# Fitting a nanobody to a DUF2218 domain-containing protein

A tryptophan on a β-strand marks this binding site, which extends along that strand and onto a neighbouring helix. The target is a DUF2218 domain-containing protein from Alphaproteobacteria, and the binder is a nanobody. All structures and binding effects here are computed, and none has been tested experimentally.

Target sequence: MEVFNVVRWLFDQVTWDGQALLVPATTDSGQVVCKVPRNTIHMLRLYSDAIGREIHLERQRIAEKLAPFLAAKLSQAPNVEVVELFPWEVRD

Starting nanobody: QVQLVESGGGVVQPGRSLRLSCAASGFTSSIKLMGWYRQAPGKQRELVASITVSSGGTNYADSVKGRFTISRDNSKNTMYLQMNSLKPEDTAVYYCATTTPRGVIYYIYWGQGTQVTVSS

The predicted pose of the binder on its target:
Amino acid sequence: MEVFNVVRWLFDQVTWDGQALLVPATTDSGQVVCKVPRNTIHMLRLYSDAIGREIHLERQRIAEKLAPFLAAKLSQAPNVEVVELFPWEVRD
Amino acid sequence: QVQLVESGGGVVQPGRSLRLSCAASGFTSSIKLMGWYRQAPGKQRELVASITVSSGGTNYADSVKGRFTISRDNSKNTMYLQMNSLKPEDTAVYYCATTTPRGVIYYIYWGQGTQVTVSS
Repeated sequence: MEVFNVVRWLFDQVTWDGQALLVPATTDSGQVVCKVPRNTIHMLRLYSDAIGREIHLERQRIAEKLAPFLAAKLSQAPNVEVVELFPWEVRD
Repeated sequence: QVQLVESGGGVVQPGRSLRLSCAASGFTSSIKLMGWYRQAPGKQRELVASITVSSGGTNYADSVKGRFTISRDNSKNTMYLQMNSLKPEDTAVYYCATTTPRGVIYYIYWGQGTQVTVSS
């Protein structure tokens, strides 16, 4: 018997607003936006000193790399519309 | 499909140790992230520790750093949580979970949970 949750990512709709990546997804509870601030992105070794322009250009690749951590966080609080991923929740 | 079975829970005195195991079966080659979560009565489920399969990178909740160690036996599809210096605050049902991507759909599979009780 399997117990599971699903997260469907909309990676082609990821945006950078100057402070955070906004990563949209759908869950069993509806639509959610995952907010990933710059200091969380810097926990990825490839992007440890990335600036806003680089983050914007790489936004989909960054979101895909962080998606496992985001999915895990969404499974902790399935009925939210917005979550934030903090630096201590990522290890690259 | 991934099925997860936890074991190793029990009742122990403060300051003692327990080791939890999580055996994974099914399509385990697609697992990207594995972790331990816990839920105390009346509280939300919280991340305790996680391990990234490809890199072996680990992450811990602040409340368990220095006391708990997550590890994985690559040959056995088994994840462990070594819990040292247990405190009453660690009392909870402990769950293992895996994150398994299938394109843009990410599946998070859960075990049934194992009870850990730390009391005098």

Numbering is sequential along each chain, with no antibody scheme. At the start, binder V104, Y106, I108 and W110, in and just after CDR3, form backbone hydrogen bonds with target W9, V7, N5 and V3. Each step alters the baseline, the best design so far, and is compared with it.

## I105L

Binder I105 in CDR3 rests against target V6 and R8. Would you expect a swap to leucine to destabilise the complex?

No, predicted stability stays about the same, and the baseline stands. Leucine touches the same two residues, which suggests that this spot tolerates a change in branching.

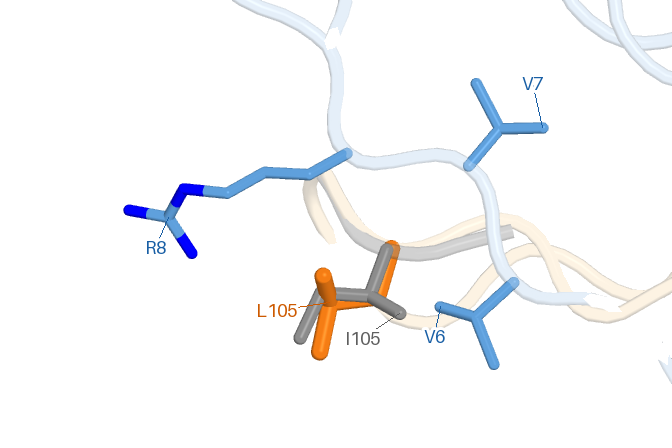
I105L, with the old side chain in gray, the new one in orange and target V6, V7 and R8 in blue. The close-ups each come from a single predicted structure, whose polar contacts are dashed; some don't hold up in repeat predictions, and the text doesn't count them.

## V104G

Binder V104 in CDR3 pairs with the backbone of target W9 and nestles against W9 and F11. Where does a glycine variant stand relative to the baseline?

It falls behind in predicted binding, with no reliable placement on the target. Glycine probably gives up hydrophobic contact with the two rings and loosens the paired strand.

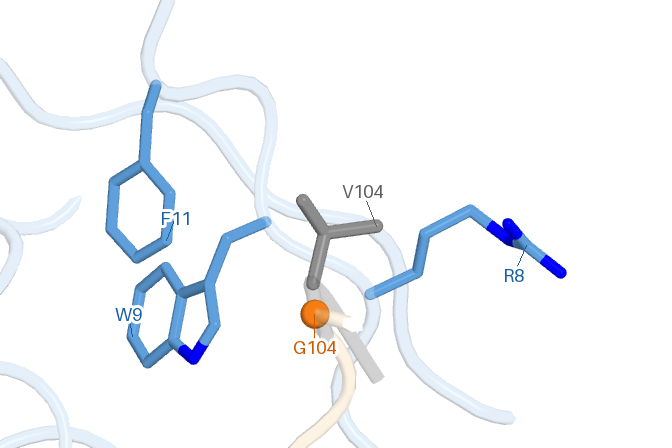
V104G laid onto the earlier design's pose, near target R8, W9 and F11.

## Y107G

Binder Y107 in CDR3 lies across target F4 and V6. Is a swap to glycine expected to raise or lower affinity?

It is expected to lower it sharply, and the binding arrangement becomes uncertain. The likely costs are an uncovered hydrophobic patch and extra flexibility in the middle of the strand.

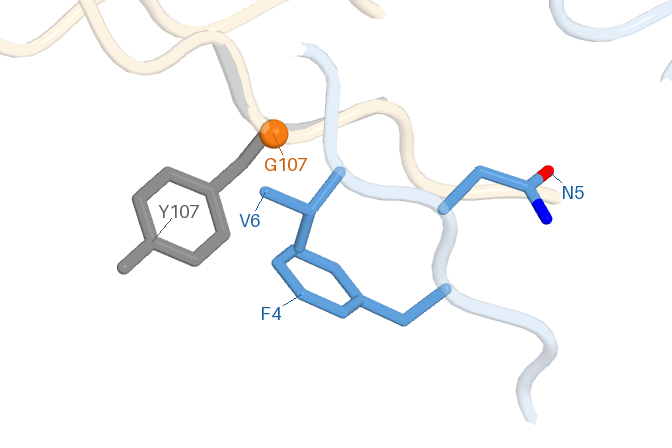
Y107G beside target F4, N5 and V6.

## Y109W

Binder Y109, at the end of CDR3, touches target F4. Would tryptophan here destabilise the complex?

No, the complex is likely stabilised, and Y109W joins the baseline. The tryptophan itself makes no consistent target contact. Elsewhere, binder K32, Y37 and I108 gain contacts with target P68, S75 and F4, respectively, while contacts made by binder N59, T99 and Y106 drop away. The benefit may be indirect, but these shifts do not clearly explain it.

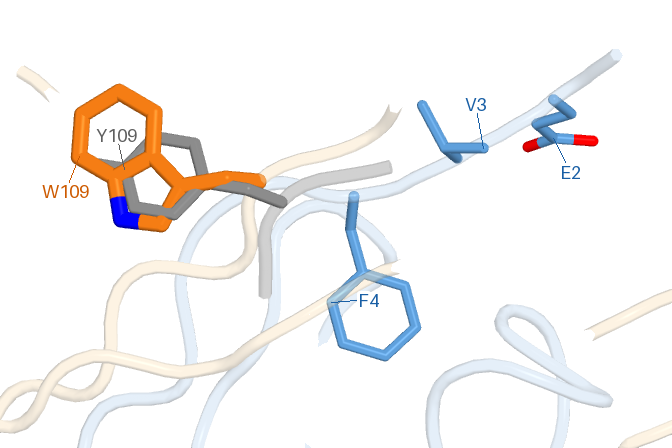
Y109W near target E2, V3 and F4.

## S55L

Binder S55 in CDR2 only grazes target R91 and D92. How does a leucine variant compare with the baseline?

It is predicted to bind far less well. Leucine reaches target D92 and some packing appears elsewhere, but binder Y37 and L47 lose their hydrogen bonds to target A72 and Q76. A greasy side chain probably suits this charged edge poorly and may shift the framework's seating.

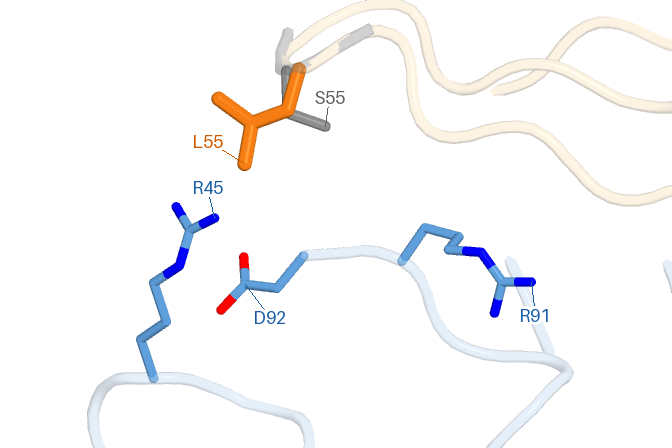
S55L with target R45, R91 and D92.

## G57N

Binder G57, also in CDR2, lies just within reach of target R91. Should asparagine enhance or reduce affinity?

The prediction is a large reduction. Asparagine meets target R91 and D92 and hydrogen-bonds to the D92 backbone, while binder K32 leaves target P68. The contacts hardly account for such a drop. Perhaps the loop needs a backbone shape that glycine adopts most easily.

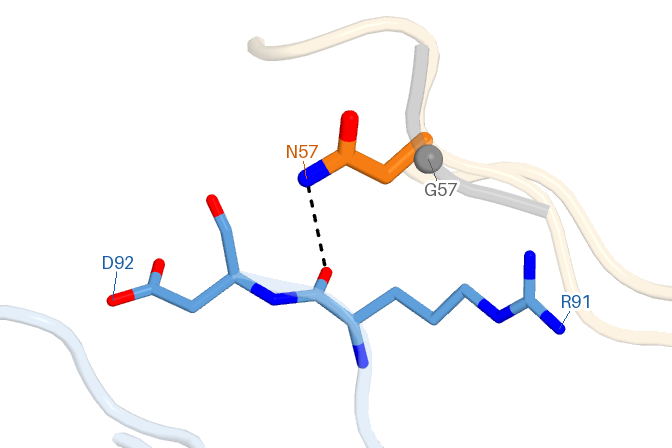
G57N next to target R91 and D92.

## Y107M

In the current baseline, binder Y107 leans on target V6. Would you expect methionine to make the complex less stable?

Yes, it is likely much less stable. Methionine contacts target F4 in place of V6. Its neighbours gain some contacts, but binder Y37 loses target S75 and binder L47 loses its hydrogen bond to target Q76. A flexible hydrophobic chain seems a poor substitute for the flat ring.

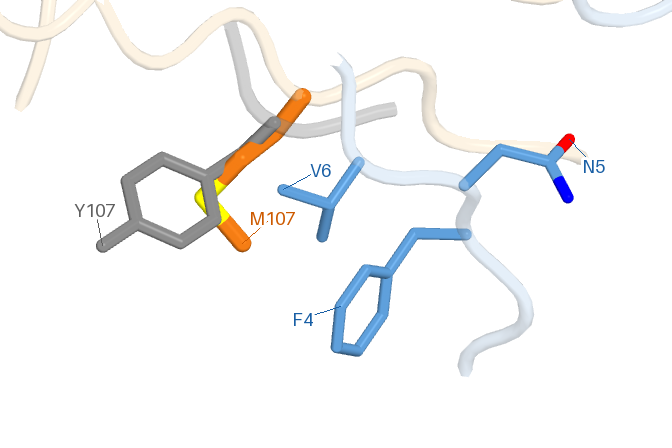
Y107M alongside target F4, N5 and V6.

## L33V and G57L

Binder L33 in CDR1 sits against target P68 and F69, and binder G57 skims target R91. Where does a variant with valine at 33 and leucine at 57 stand?

It is far behind the baseline in predicted binding, and no dependable complex emerges. Valine may fall short of the helix, and leucine may strain CDR2 as asparagine perhaps does, but the two effects cannot be separated.

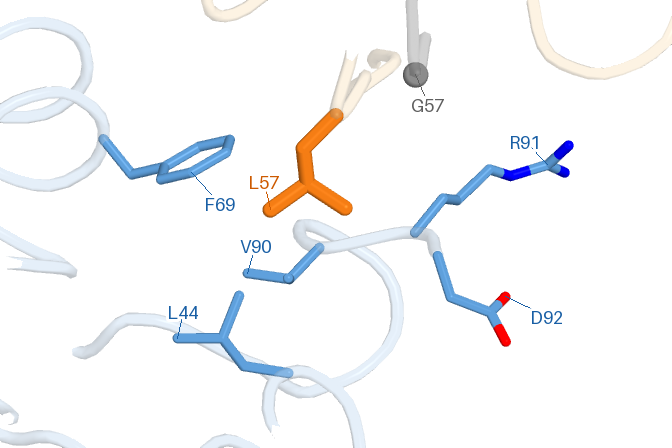
G57L with target F69, V90, R91 and D92.

## Y107T and I108L

Binder Y107 covers target V6, while binder I108 touches target F4 and N5 and pairs with the N5 backbone. Are threonine at 107 and leucine at 108 expected to strengthen or weaken binding?

They are expected to weaken it greatly, leaving the nanobody's position in doubt. Loss of the ring would fit both earlier swaps at 107, although I108L may also contribute.

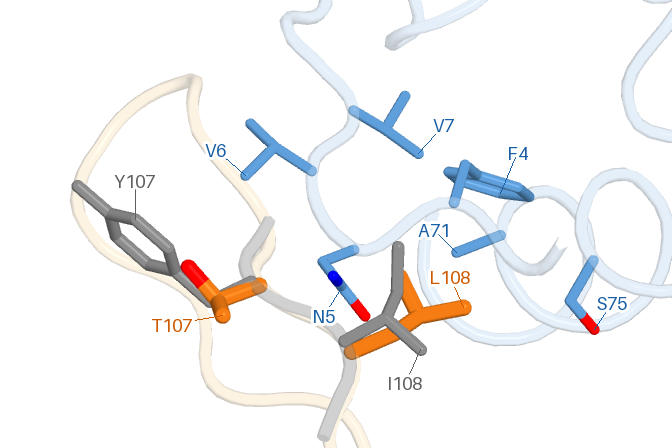
Y107T and I108L among target F4, N5, V6, V7, A71 and S75.

## Y106K

Binder Y106 in CDR3 pairs with the backbone of target V7 and fits against target W9, A67 and P68. Is lysine likely to destabilise the complex?

Yes, the predicted loss is large, and the variant has no trustworthy bound arrangement. Tyrosine bridges strand and helix, so lysine probably removes that broad packing and brings a charge into a largely nonpolar niche.

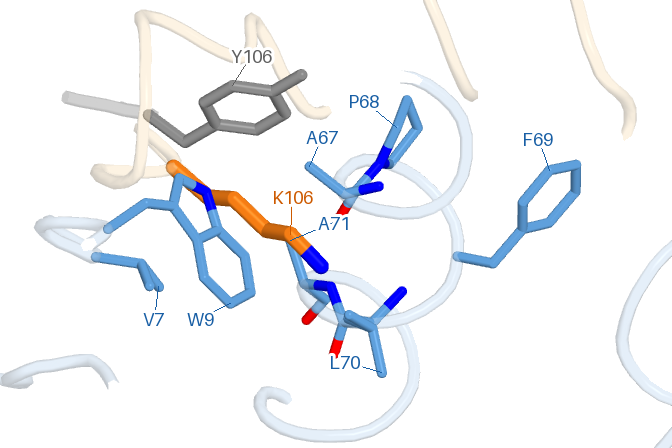
Y106K laid onto the earlier design's pose, with target V7, W9, A67, P68 and A71.

## T99I and P101A

In CDR3, binder T99 only brushes target A71, and binder P101 has no lasting target contact. Where do isoleucine at 99 and alanine at 101 put the design?

They put it far ahead in predicted binding, and both swaps enter the baseline alongside Y109W. Isoleucine settles against target A71 and A72, while position 101 still lacks a regular partner. Binder L33 moves from target F69 to A72, and binder N59 meets target R91. Covering the helix's small alanines with a larger hydrophobic group is a plausible reason, though removing proline may also help the loop.

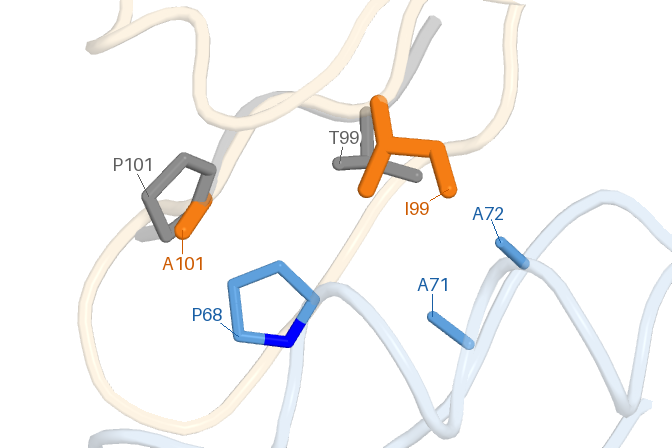
T99I and P101A near target P68, A71 and A72.

## I99V

Binder I99 now covers target A71 and A72. Is valine, one carbon smaller, expected to enhance or reduce affinity?

It is expected to reduce it, so isoleucine stays. Valine touches target P68 and A72 but misses A71. Binder L33 returns from target A72 to F69, and binder Y37 loses its hold on target A72 and S75. New CDR2-region hydrogen bonds to target R91 apparently do not make up for the poorer fit along the helix.

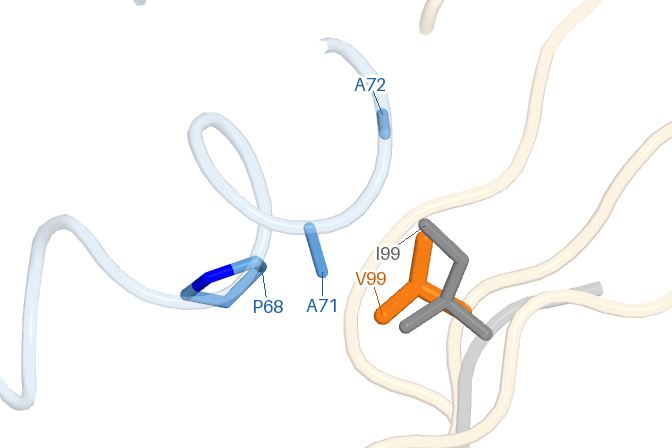
I99V facing target P68, A71 and A72.

## W109Y

Binder W109 has no persistent contact with the target. Would restoring tyrosine destabilise the complex?

No, stability likely stays about the same, and the baseline keeps tryptophan. Tyrosine also finds no steady partner. The earlier advantage of tryptophan seems to depend on context, fading once T99I and P101A are present.

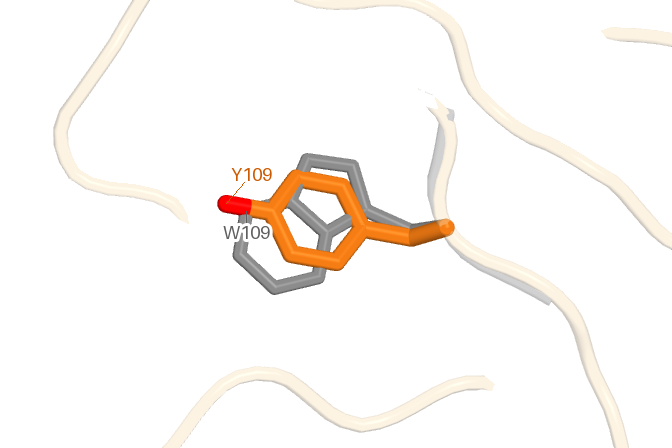
W109Y, with no target residue close enough to be drawn.

## I99V and W109Y

Binder I99 rests on target A71 and A72, while binder W109 remains unengaged. How does valine at 99 with tyrosine at 109 compare?

It trails the baseline in predicted binding. Valine again trades target A71 for P68, and binder Y37 again loses target A72 and S75, although the tyrosine now reaches target F4. Given the single swaps, I99V is the likely cause.

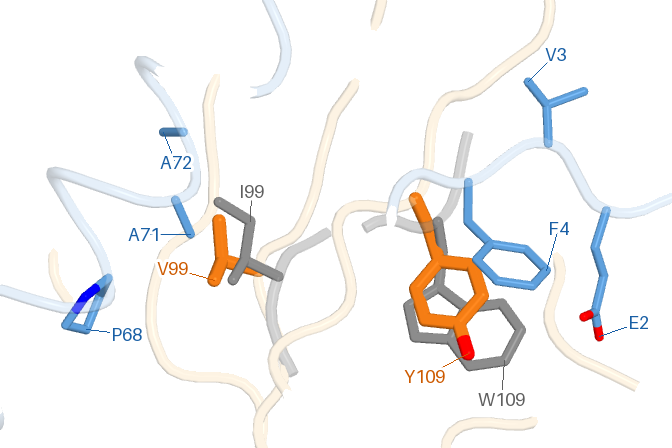
I99V and W109Y with target E2, V3, F4, P68, A71 and A72.

## I99V and I105V

Binder I99 contacts target A71 and A72, and binder I105 contacts target R8. Should shortening both to valine raise or lower affinity?

Affinity is predicted to fall. Binder V105 keeps target R8, but binder V99 touches only target P68, and the same Y37 contacts disappear. The recurring pattern points to position 99.

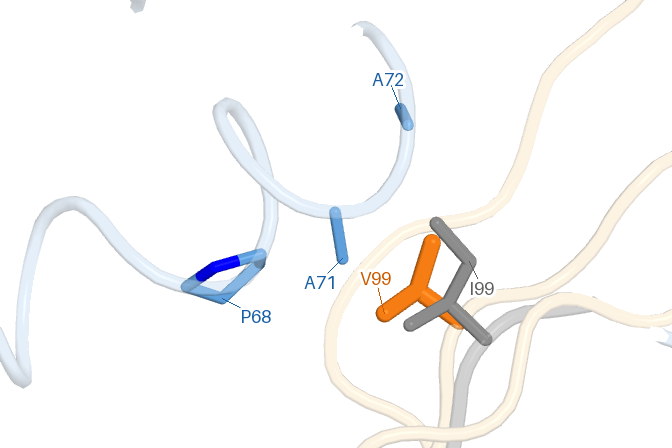
I99V against target P68, A71 and A72.

## I105V and W109Y

Binder I105 lies against target R8, and binder W109 has no regular partner. Would you expect valine at 105 and tyrosine at 109 to destabilise the complex?

No, predicted stability is about level, and the baseline is unchanged. Valine still meets target R8, and tyrosine makes no consistent contact. Both positions appear to accept similar side chains while I99 is in place.

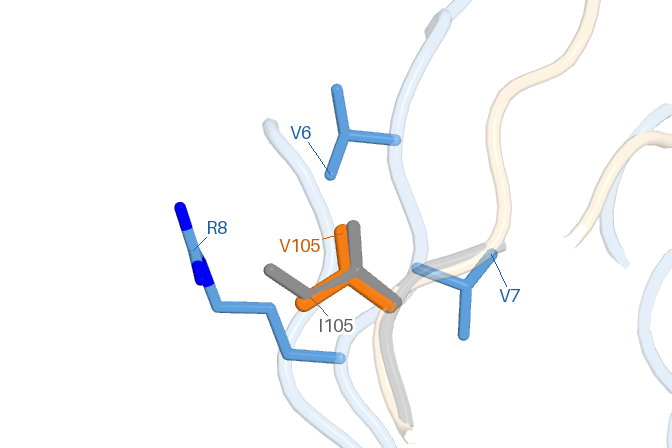
I105V beside target V6, V7 and R8.

## The design with T99I, P101A and Y109W

The best design carries these three swaps and is predicted to bind far better than the starting nanobody, with a confidently modelled interface.

Final nanobody: QVQLVESGGGVVQPGRSLRLSCAASGFTSSIKLMGWYRQAPGKQRELVASITVSSGGTNYADSVKGRFTISRDNSKNTMYLQMNSLKPEDTAVYYCATITARGVIYYIWWGQGTQVTVSS

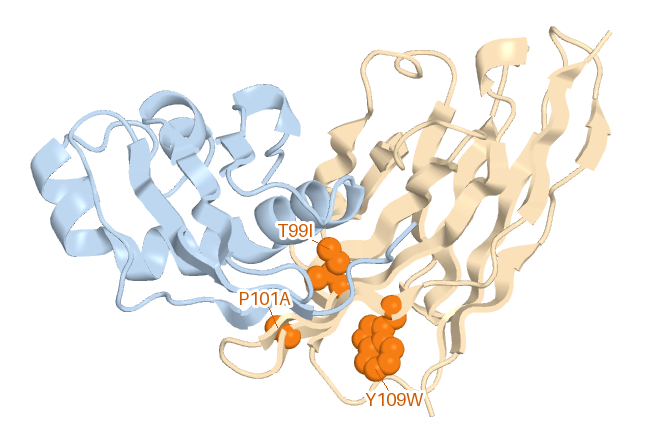
The whole final complex, with the target in pale blue, the binder in pale orange and the side chains changed by T99I, P101A and Y109W as orange spheres.

## What does this target want from a binder?

The predictions favor a CDR3 that pairs with the target's strand, using the backbones of binder V104, Y106 and I108 against target W9, V7 and N5. They favor keeping a hydrophobic side chain at 104 for target W9 and F11, an aromatic ring at 106 between strand and helix, and another at 107 over target V6. Binder position 105 tolerates similar aliphatic residues, and 109 takes tyrosine or tryptophan in the final design.

Against target A71 and A72, binder position 99 does better with isoleucine than with the shorter valine. Binder L33 and framework residues Y37 and L47 extend that grip along the helix to target Q76. The separate contribution of P101A remains unknown.

The predictions argue against glycine at binder 104 or 107, lysine at 106, and losing the ring at 107. They also favor leaving binder S55 and G57 small beside target R91 and D92, where larger side chains can add contacts and still lower predicted affinity.